# Nanobody interface design against a Paenibacillus transposase

The target was an IS116/IS110/IS902 family transposase from Paenibacillus.

Target sequence: MANRETVTKRLNSAVNQIHRWVDIVFPELRQVFKILTCTSSIATLRLFPLPSDISQLNTEQVLAGWKQYVKRHAGVKRAELLITLAKSSVGTTQALHAYKLHLGQLLEEYDLASVSLNRLSMS

Starting nanobody, numbered sequentially along the chain: QVQLVESGGGLVQPRGSLRLSCAASGFTSSILWISWYRQAPGKEREMVSTIVRSTGNSNYSDSVKGRFTISRDNAKNTVYLHMNSLKPEDTAVYYCNARLPYRSPWGQGTQVTVSS

Computed backbone of the complex, before any changes:
């Protein structure tokens, strides 16, 4: 069983890699969410991580997606901003399949480390 | 898993009407929205209309606004596309697509042919 220090290092590594992923693929996400690991931001990354995934959505679709994962999700104004910024994103358009697979792996690592940390803090 | 089955396609005269159905089965509570797409011969598949399952909020492509209406019957897990004022350029295979958190399954498609 990993100790707290080891699990914290894994969480920080996953978070750092998520930040780098965002800076390459969808840098404008930082304008929508100041804390990229907040629950609405993570929900966005799970459901529609690419600017091209978002640009065709309306606000009700974004809200429906967030509601699936988050009780107190971001509202209509944040959804409008997300869509607007996705339509004009300067993120890379190359190798998107590979970037999407990698993000999936990072989110799994993030989830496992978060659960492990919660388990250790409850003892 | 979620399976989608389209029906209601056929041959229709210009200015005619059709109603397409997309029946969803399986784990349908995870569906966030259902979309209709169409693909004419030699063309790319294009979005036609979308409906959010929980709210009924709807969206349409410019080419069909005012002529097509999307609706849902949650008791039957079915989404309908009411197509009015049909034109020859509406001729295509129509597909439904469901958005789930990690998947976007497609139906088999239904042919709509609007005669000249």
């Amino acid at each position: 069983m990993a100790n707290r220090e080891t699990v914290t290092k894994r969480l920080n590594s996953a978070v750092n890699q998520i930040h780098r992923w965002v800076d390459i693929v969808f840098p404008e996400l930082r304008q929508v969410f100041k804390i990229l690991t907040c629950t609405s931001s993570i929900a966005t990354l799970r459901l529609f991580p690419l600017p091209s995934d978002i640009s065709q959505l309306n606000t009700e679709q974004v809200l429906a997606g967030w509601k699936q994962y988050v009780k107190r999700h971001a509202g209509v104004k944040r959804a409008e901003l997300l869509i607007t910024l996705a339509k004009s994103s300067v993120g890379t358009t190359q190798a998107l399949h590979a970037y999407k697979l990698h993000l999936g792996q990072l989110l799994e690592e993030y989830d496992l480390a978060s659960v492990s940390l919660n388990r250790l803090s409850m003892s | 898993q979620v399976q989608l089955v389209e029906s209601g396609g056929g041959l229709v005269q210009p200015r005619g009407s059709l109603r397409l159905s997309c029946a969803a089965s399986g784990f349908t509570s995870s569906i966030l929205w259902i979309s209709w797409y169409r693909q004419a011969p030699g063309k790319e598949r294009e979005m036609v209309s979308t409906i959010v399952r929980s709210t009924g909020n709807s969206n349409y492509s410019d080419s069909v606004k005012g002529r097509f209406t999307i609706s849902r019957d949650n008791a039957k897990n079915t989404v309908y596309l009411h197509m009015n004022s049909l034109k020859p350029e509406d001729t295509a295979v129509y597909y439904c697509n469901a958005r789930l958190p990690y998947r976007s399954p497609w139906g088999q498609g239904t042919q709509v042919t609007v005669s000249s």

All structures and binding effects described here were computed, and none was measured.

## CDR2 and nearby positions

Round 1 combined T55Y and N57H in CDR2 with P101G in CDR3, and predicted affinity for the target was greatly reduced. Binder T55 had grazed target E60, while binder N57 had rested against E60 and hydrogen-bonded to target N58. Binder P101 had lain against target Q68 and Y69. The variant had no reliable pose. Added bulk in CDR2 or a more flexible CDR3 could have been responsible, but the effects could not be separated.

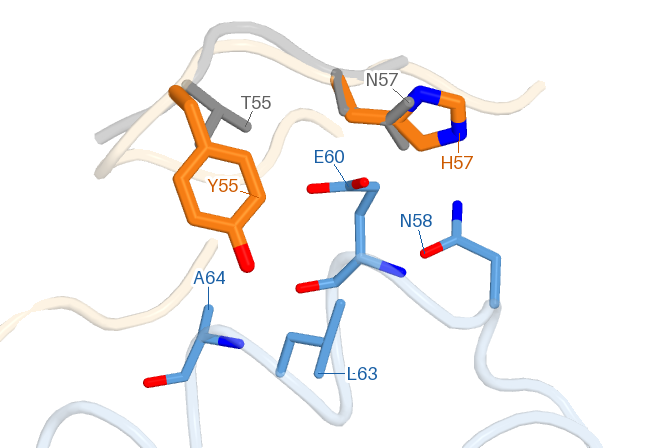
T55Y and N57H overlaid on the earlier pose near target N58, E60, L63 and A64, with old side chains gray, new ones orange and target residues blue. Dashes in these pictures mark polar contacts in a single prediction; the text goes by what most predictions agree on, which may be fewer bonds.

Once T55V was introduced in round 2, the predicted interaction weakened. Valine is about the size of threonine but has a methyl in place of the hydroxyl. No trustworthy placement emerged, and the faint original contact with target E60 did little to explain the loss. This position may have suited a polar group better.

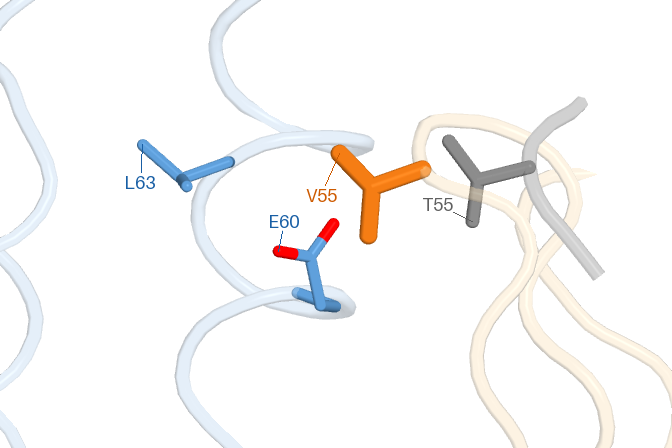
T55V overlaid on the earlier pose beside target E60 and L63.

Round 3 evaluated N57A, which was predicted to bind more strongly than the starting design and became the current lead. Alanine kept the contact with target E60 but gave up the hydrogen bond to target N58, and binder W33 lost touch with target F48. Lost contacts did not explain the gain, though they suggested that the hydrogen bond was dispensable.

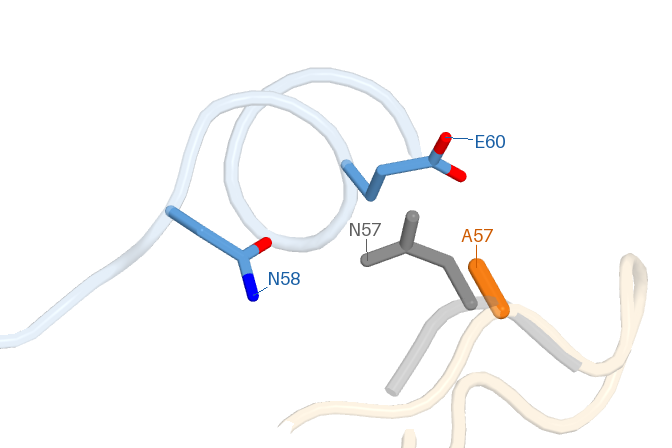
N57A beside target N58 and E60.

For the N59D variant in round 4, predicted affinity fell far below that of the current lead. Binder N59, in CDR2, had only brushed target N58, and the aspartate variant could not be placed with confidence. The substitution kept the shape while replacing a hydrogen-bond donor with a negative charge, so the neutral amide may have mattered more than its light contact implied.

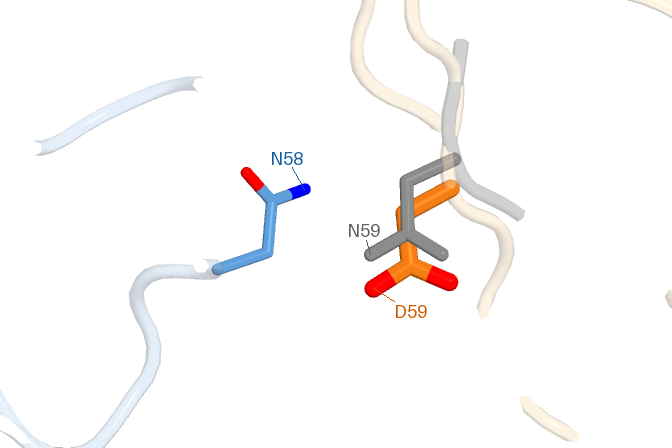
N59D beside target N58.

With T50Y, R99L and Y102R installed in round 5, the nanobody was predicted to be a far inferior binder. Binder T50, in CDR2, had lightly touched target Q61. In CDR3, R99 had hydrogen-bonded to the backbone of target L47, and Y102 to target Y69. No dependable pose remained. Leucine's side chain cannot form arginine's hydrogen bond, but the bulk added at 50 or the charge added at 102 could also have contributed.

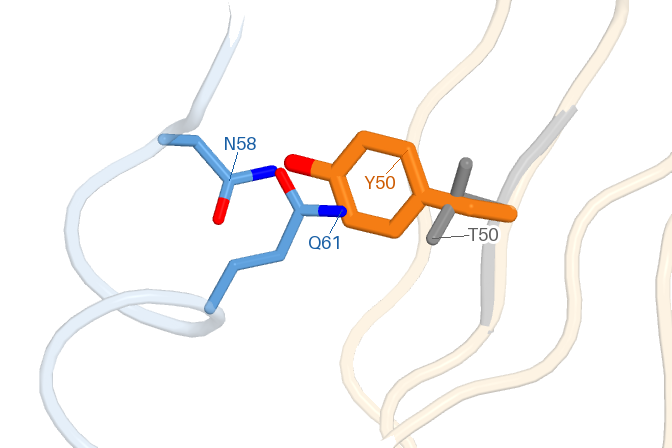
T50Y overlaid on the earlier pose near target N58 and Q61.

## CDR1 and CDR2 side chains

In round 6, W33F in CDR1 appeared detrimental to predicted binding. Tryptophan had sat against target L57 and Q61. Phenylalanine retained these and reached target F48, but the pose shifted. Binder L32 gained target L47 and A64, while binder V52 and A57 lost target E60 and binder P101 lost target Y69. Binder R99 also came close to the like charge of target K100. The gains in CDR1 seemingly did not make up for the costs elsewhere.

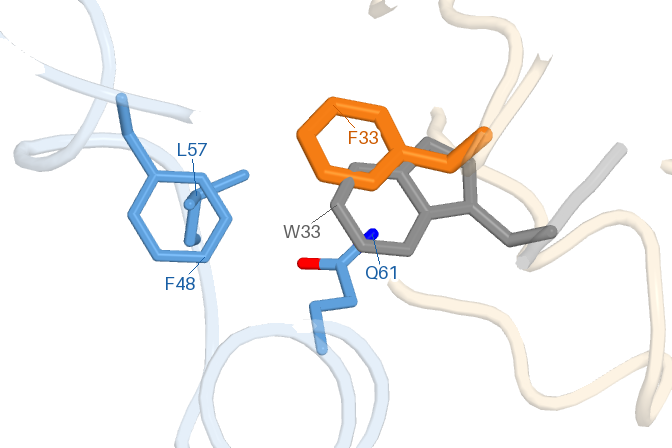
W33F among target F48, L57 and Q61.

Predicted affinity after W33Q, in round 7, was sharply reduced. The tryptophan's contacts with target L57 and Q61 gave way to a complex too uncertain to interpret. A polar amide was plausibly a poor partner for the hydrophobic surface around target L57 and F48.

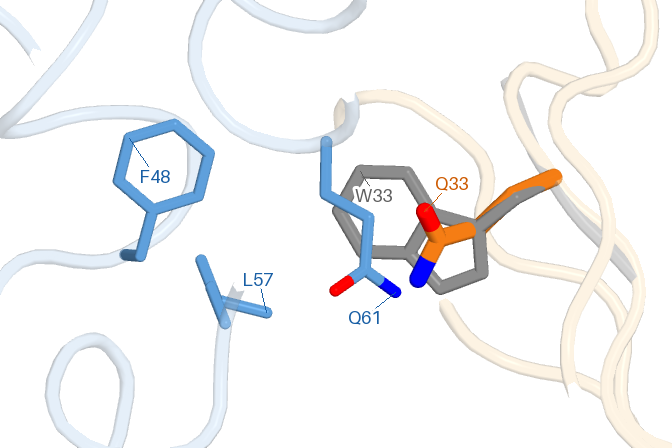
W33Q overlaid on the earlier pose near target F48, L57 and Q61.

Once N59L was introduced in round 8, the modelled interaction weakened greatly, and no convincing pose was found. Leucine was neutral, unlike the aspartate tried earlier, so charge alone could not account for both results. Neither side chain could donate a hydrogen bond, which suggested a role for the asparagine amide near target N58.

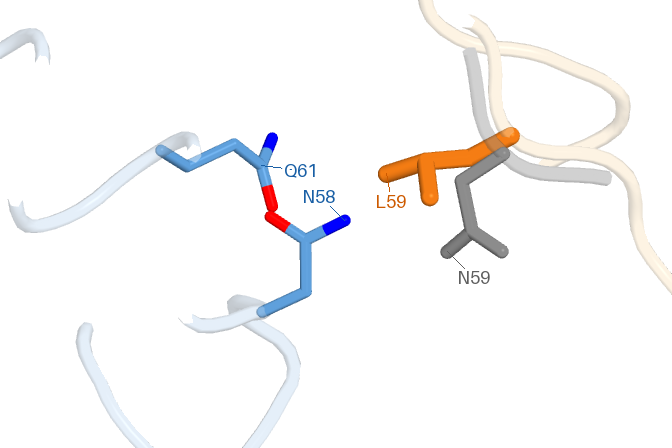
N59L near target N58 and Q61.

Round 9 evaluated L32I in CDR1, and this variant was predicted to bind about as strongly as the current lead. Isoleucine kept leucine's contacts with target G65 and Q68 and added target A64. Binder W33 regained target F48, while binder Y102 lost its hydrogen bond to target Y69. These changes may have offset one another. The lead kept L32.

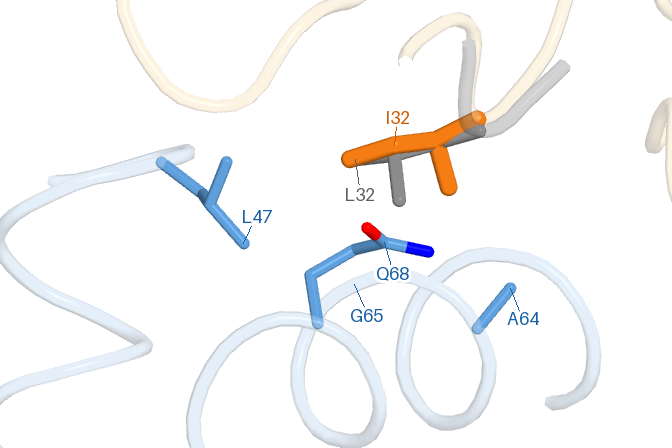
L32I near target L47, A64, G65 and Q68.

For the round 10 variant, carrying L32F, T55D and A57N, predicted affinity fell steeply. In the lead, binder L32 lay against target G65 and Q68, binder A57 touched target E60, and binder T55 had no persistent partner. The variant gave no reliable structure of the complex. Aspartate at 55 might have been repelled by nearby target E60, but this round could not single out a cause.

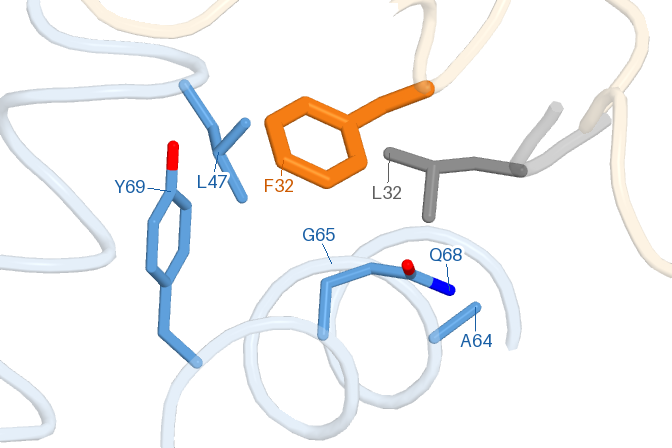
L32F near target L47, A64, G65, Q68 and Y69.

## CDR3 and CDR1 side chains

With P101R installed in round 11, the nanobody was expected to be an inferior binder. Proline had contacted target Q68 and Y69, whereas arginine kept only Y69, and neighboring binder Y102 lost its hydrogen bond to that tyrosine. Proline restricts the backbone, so its compact ring may have both fitted the surface and held CDR3 in shape.

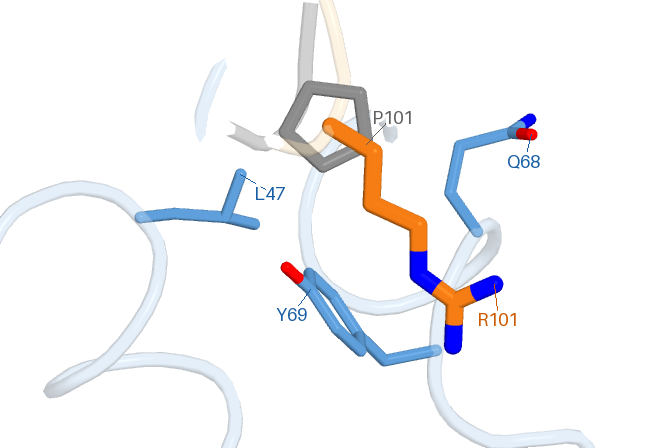
P101R near target L47, Q68 and Y69.

In round 12, L32H appeared strongly detrimental to predicted binding. Leucine had rested on target G65 and Q68, and the histidine variant had no credible pose. Since isoleucine had been tolerated, polarity was a likely problem: the helix surface at target A64 and G65 offered no side-chain partners for histidine's ring nitrogens.

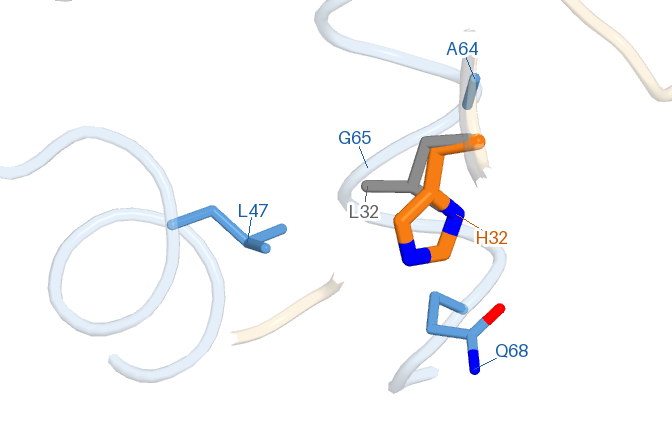
L32H overlaid on the earlier pose near target L47, A64, G65 and Q68.

Predicted affinity after R99M, in round 13, was greatly reduced, and the binder could not be positioned reliably. Methionine is long and flexible like arginine, but it has no charge and cannot donate a hydrogen bond to the backbone of target L47. This single substitution pointed to the importance of arginine's guanidinium group, consistent with the loss seen when R99L was among the changes in round 5.

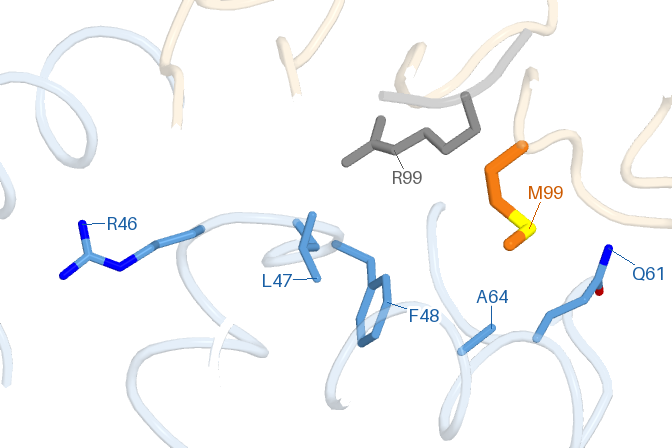
R99M near target R46, L47, F48, Q61 and A64.

## Contacts across the CDR loops

Once L32F, W33L and A57N were introduced together in round 14, the predicted interaction strengthened greatly, and this variant became the current lead. The pose shifted. Binder F32 kept target G65, left Q68, and settled against target L47, F48 and A64. Binder L33 only skimmed target L57 and Q61, where tryptophan had made firmer contact. The restored binder N57 hydrogen-bonded to target N58 and E60, and met target Q61 through both packing and a backbone hydrogen bond.

The framework also joined in, with binder Y37 hydrogen-bonding to target Q56 and binder M47 resting against it. Binder T50 gained a hydrogen bond to target Q61. Binder V52 lost target E60, and binder Y102 lost its bond to target Y69.

Round 10 had also contained L32F and A57N, but with W33 retained and T55D added. The smaller residue at 33 may have let F32 reach the hydrophobic patch, or the absence of D55 may have mattered, or both. No substitution could be credited alone.

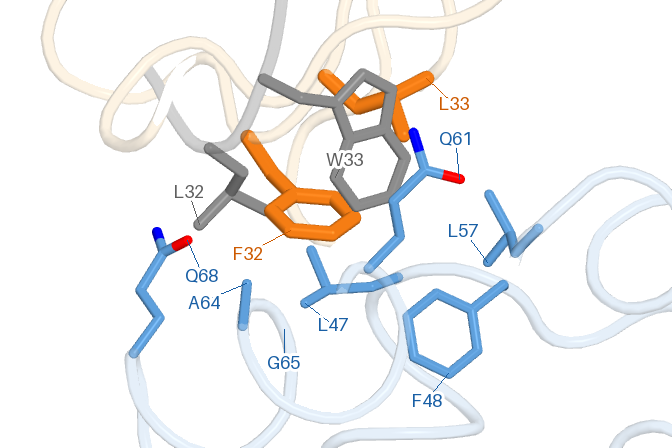
L32F and W33L among target L47, F48, L57, Q61, A64, G65 and Q68.

Round 15 evaluated F32W, L33R and Y102R, a combination predicted to bind far more weakly than the current lead. Binder F32 had occupied the patch around target L47 and F48, with L33 at its margin. Binder Y102 had lain against target R46, L107 and E108, forming a backbone-to-backbone hydrogen bond with R46 and another hydrogen bond with target D111. No clear pose survived. Crowding at 32, charge beside a hydrophobic surface at 33 and loss of the ring at 102 were all possible causes.

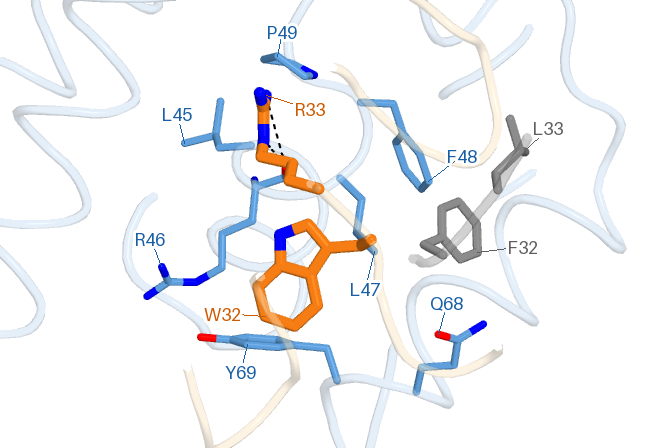
F32W and L33R near target L45, R46, L47, F48, P49, Q68 and Y69.

For the N57L variant in round 16, predicted affinity stayed about level with the current lead. Leucine lost the hydrogen bonds to target N58 and E60, but leaned against E60 and kept the backbone bond to target Q61. Binder L33 engaged target L57 more fully, while binder P101 lost target Y69 and binder Y102 lost target R46. As in round 3, the amide at 57 seemed dispensable. The lead kept N57.

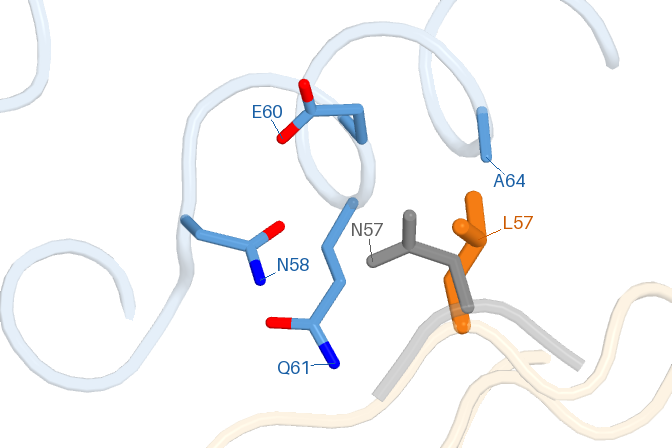
N57L near target N58, E60, Q61 and A64.

## The complete interface

The best design overall came from round 14. With position 57 back to asparagine, it differed from the start only by L32F and W33L. It was predicted to bind far better than the starting nanobody, with moderate confidence in the modelled interface.

Final sequence: QVQLVESGGGLVQPRGSLRLSCAASGFTSSIFLISWYRQAPGKEREMVSTIVRSTGNSNYSDSVKGRFTISRDNAKNTVYLHMNSLKPEDTAVYYCNARLPYRSPWGQGTQVTVSS

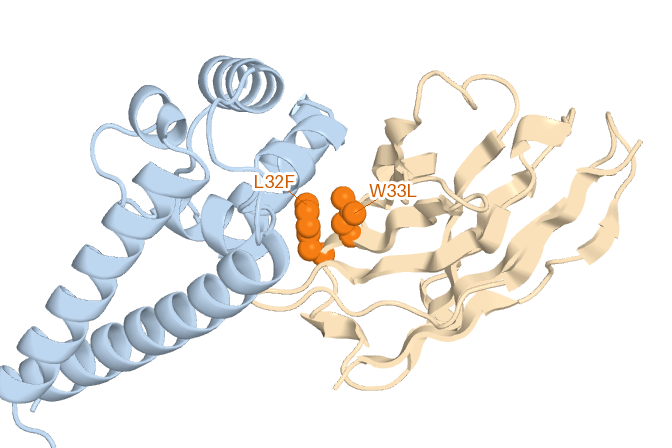
The final complex, with the target pale blue, the binder pale orange and side chains that differ from the start shown as orange spheres.

The predictions favored a hydrophobic residue at binder position 32, against target L47, F48, A64 and G65. The best arrangement paired phenylalanine there with leucine at 33, although neither was tested alone. Polar replacements at either position fared poorly.

In CDR3, the predictions favored arginine at 99. In the final model it hydrogen-bonded to the backbone of target L47 and formed a salt bridge with target D53, despite lying near target K100. They also favored proline at 101, against target R46, L47 and Y69. Binder Y102 reached from target R46 to D111, but it was only ever replaced alongside other residues.

Along target Q56 to Q61, the favored design used neutral hydrogen-bonding groups: binder Y37 to Q56, T50 to Q61, and N59 to the backbone of Q56. Position 57 was more permissive, accepting alanine or leucine in the backgrounds tested. The predictions argued against replacing binder N59 with aspartate or leucine, exchanging T55 for valine, or removing the arginine at 99 or the proline at 101.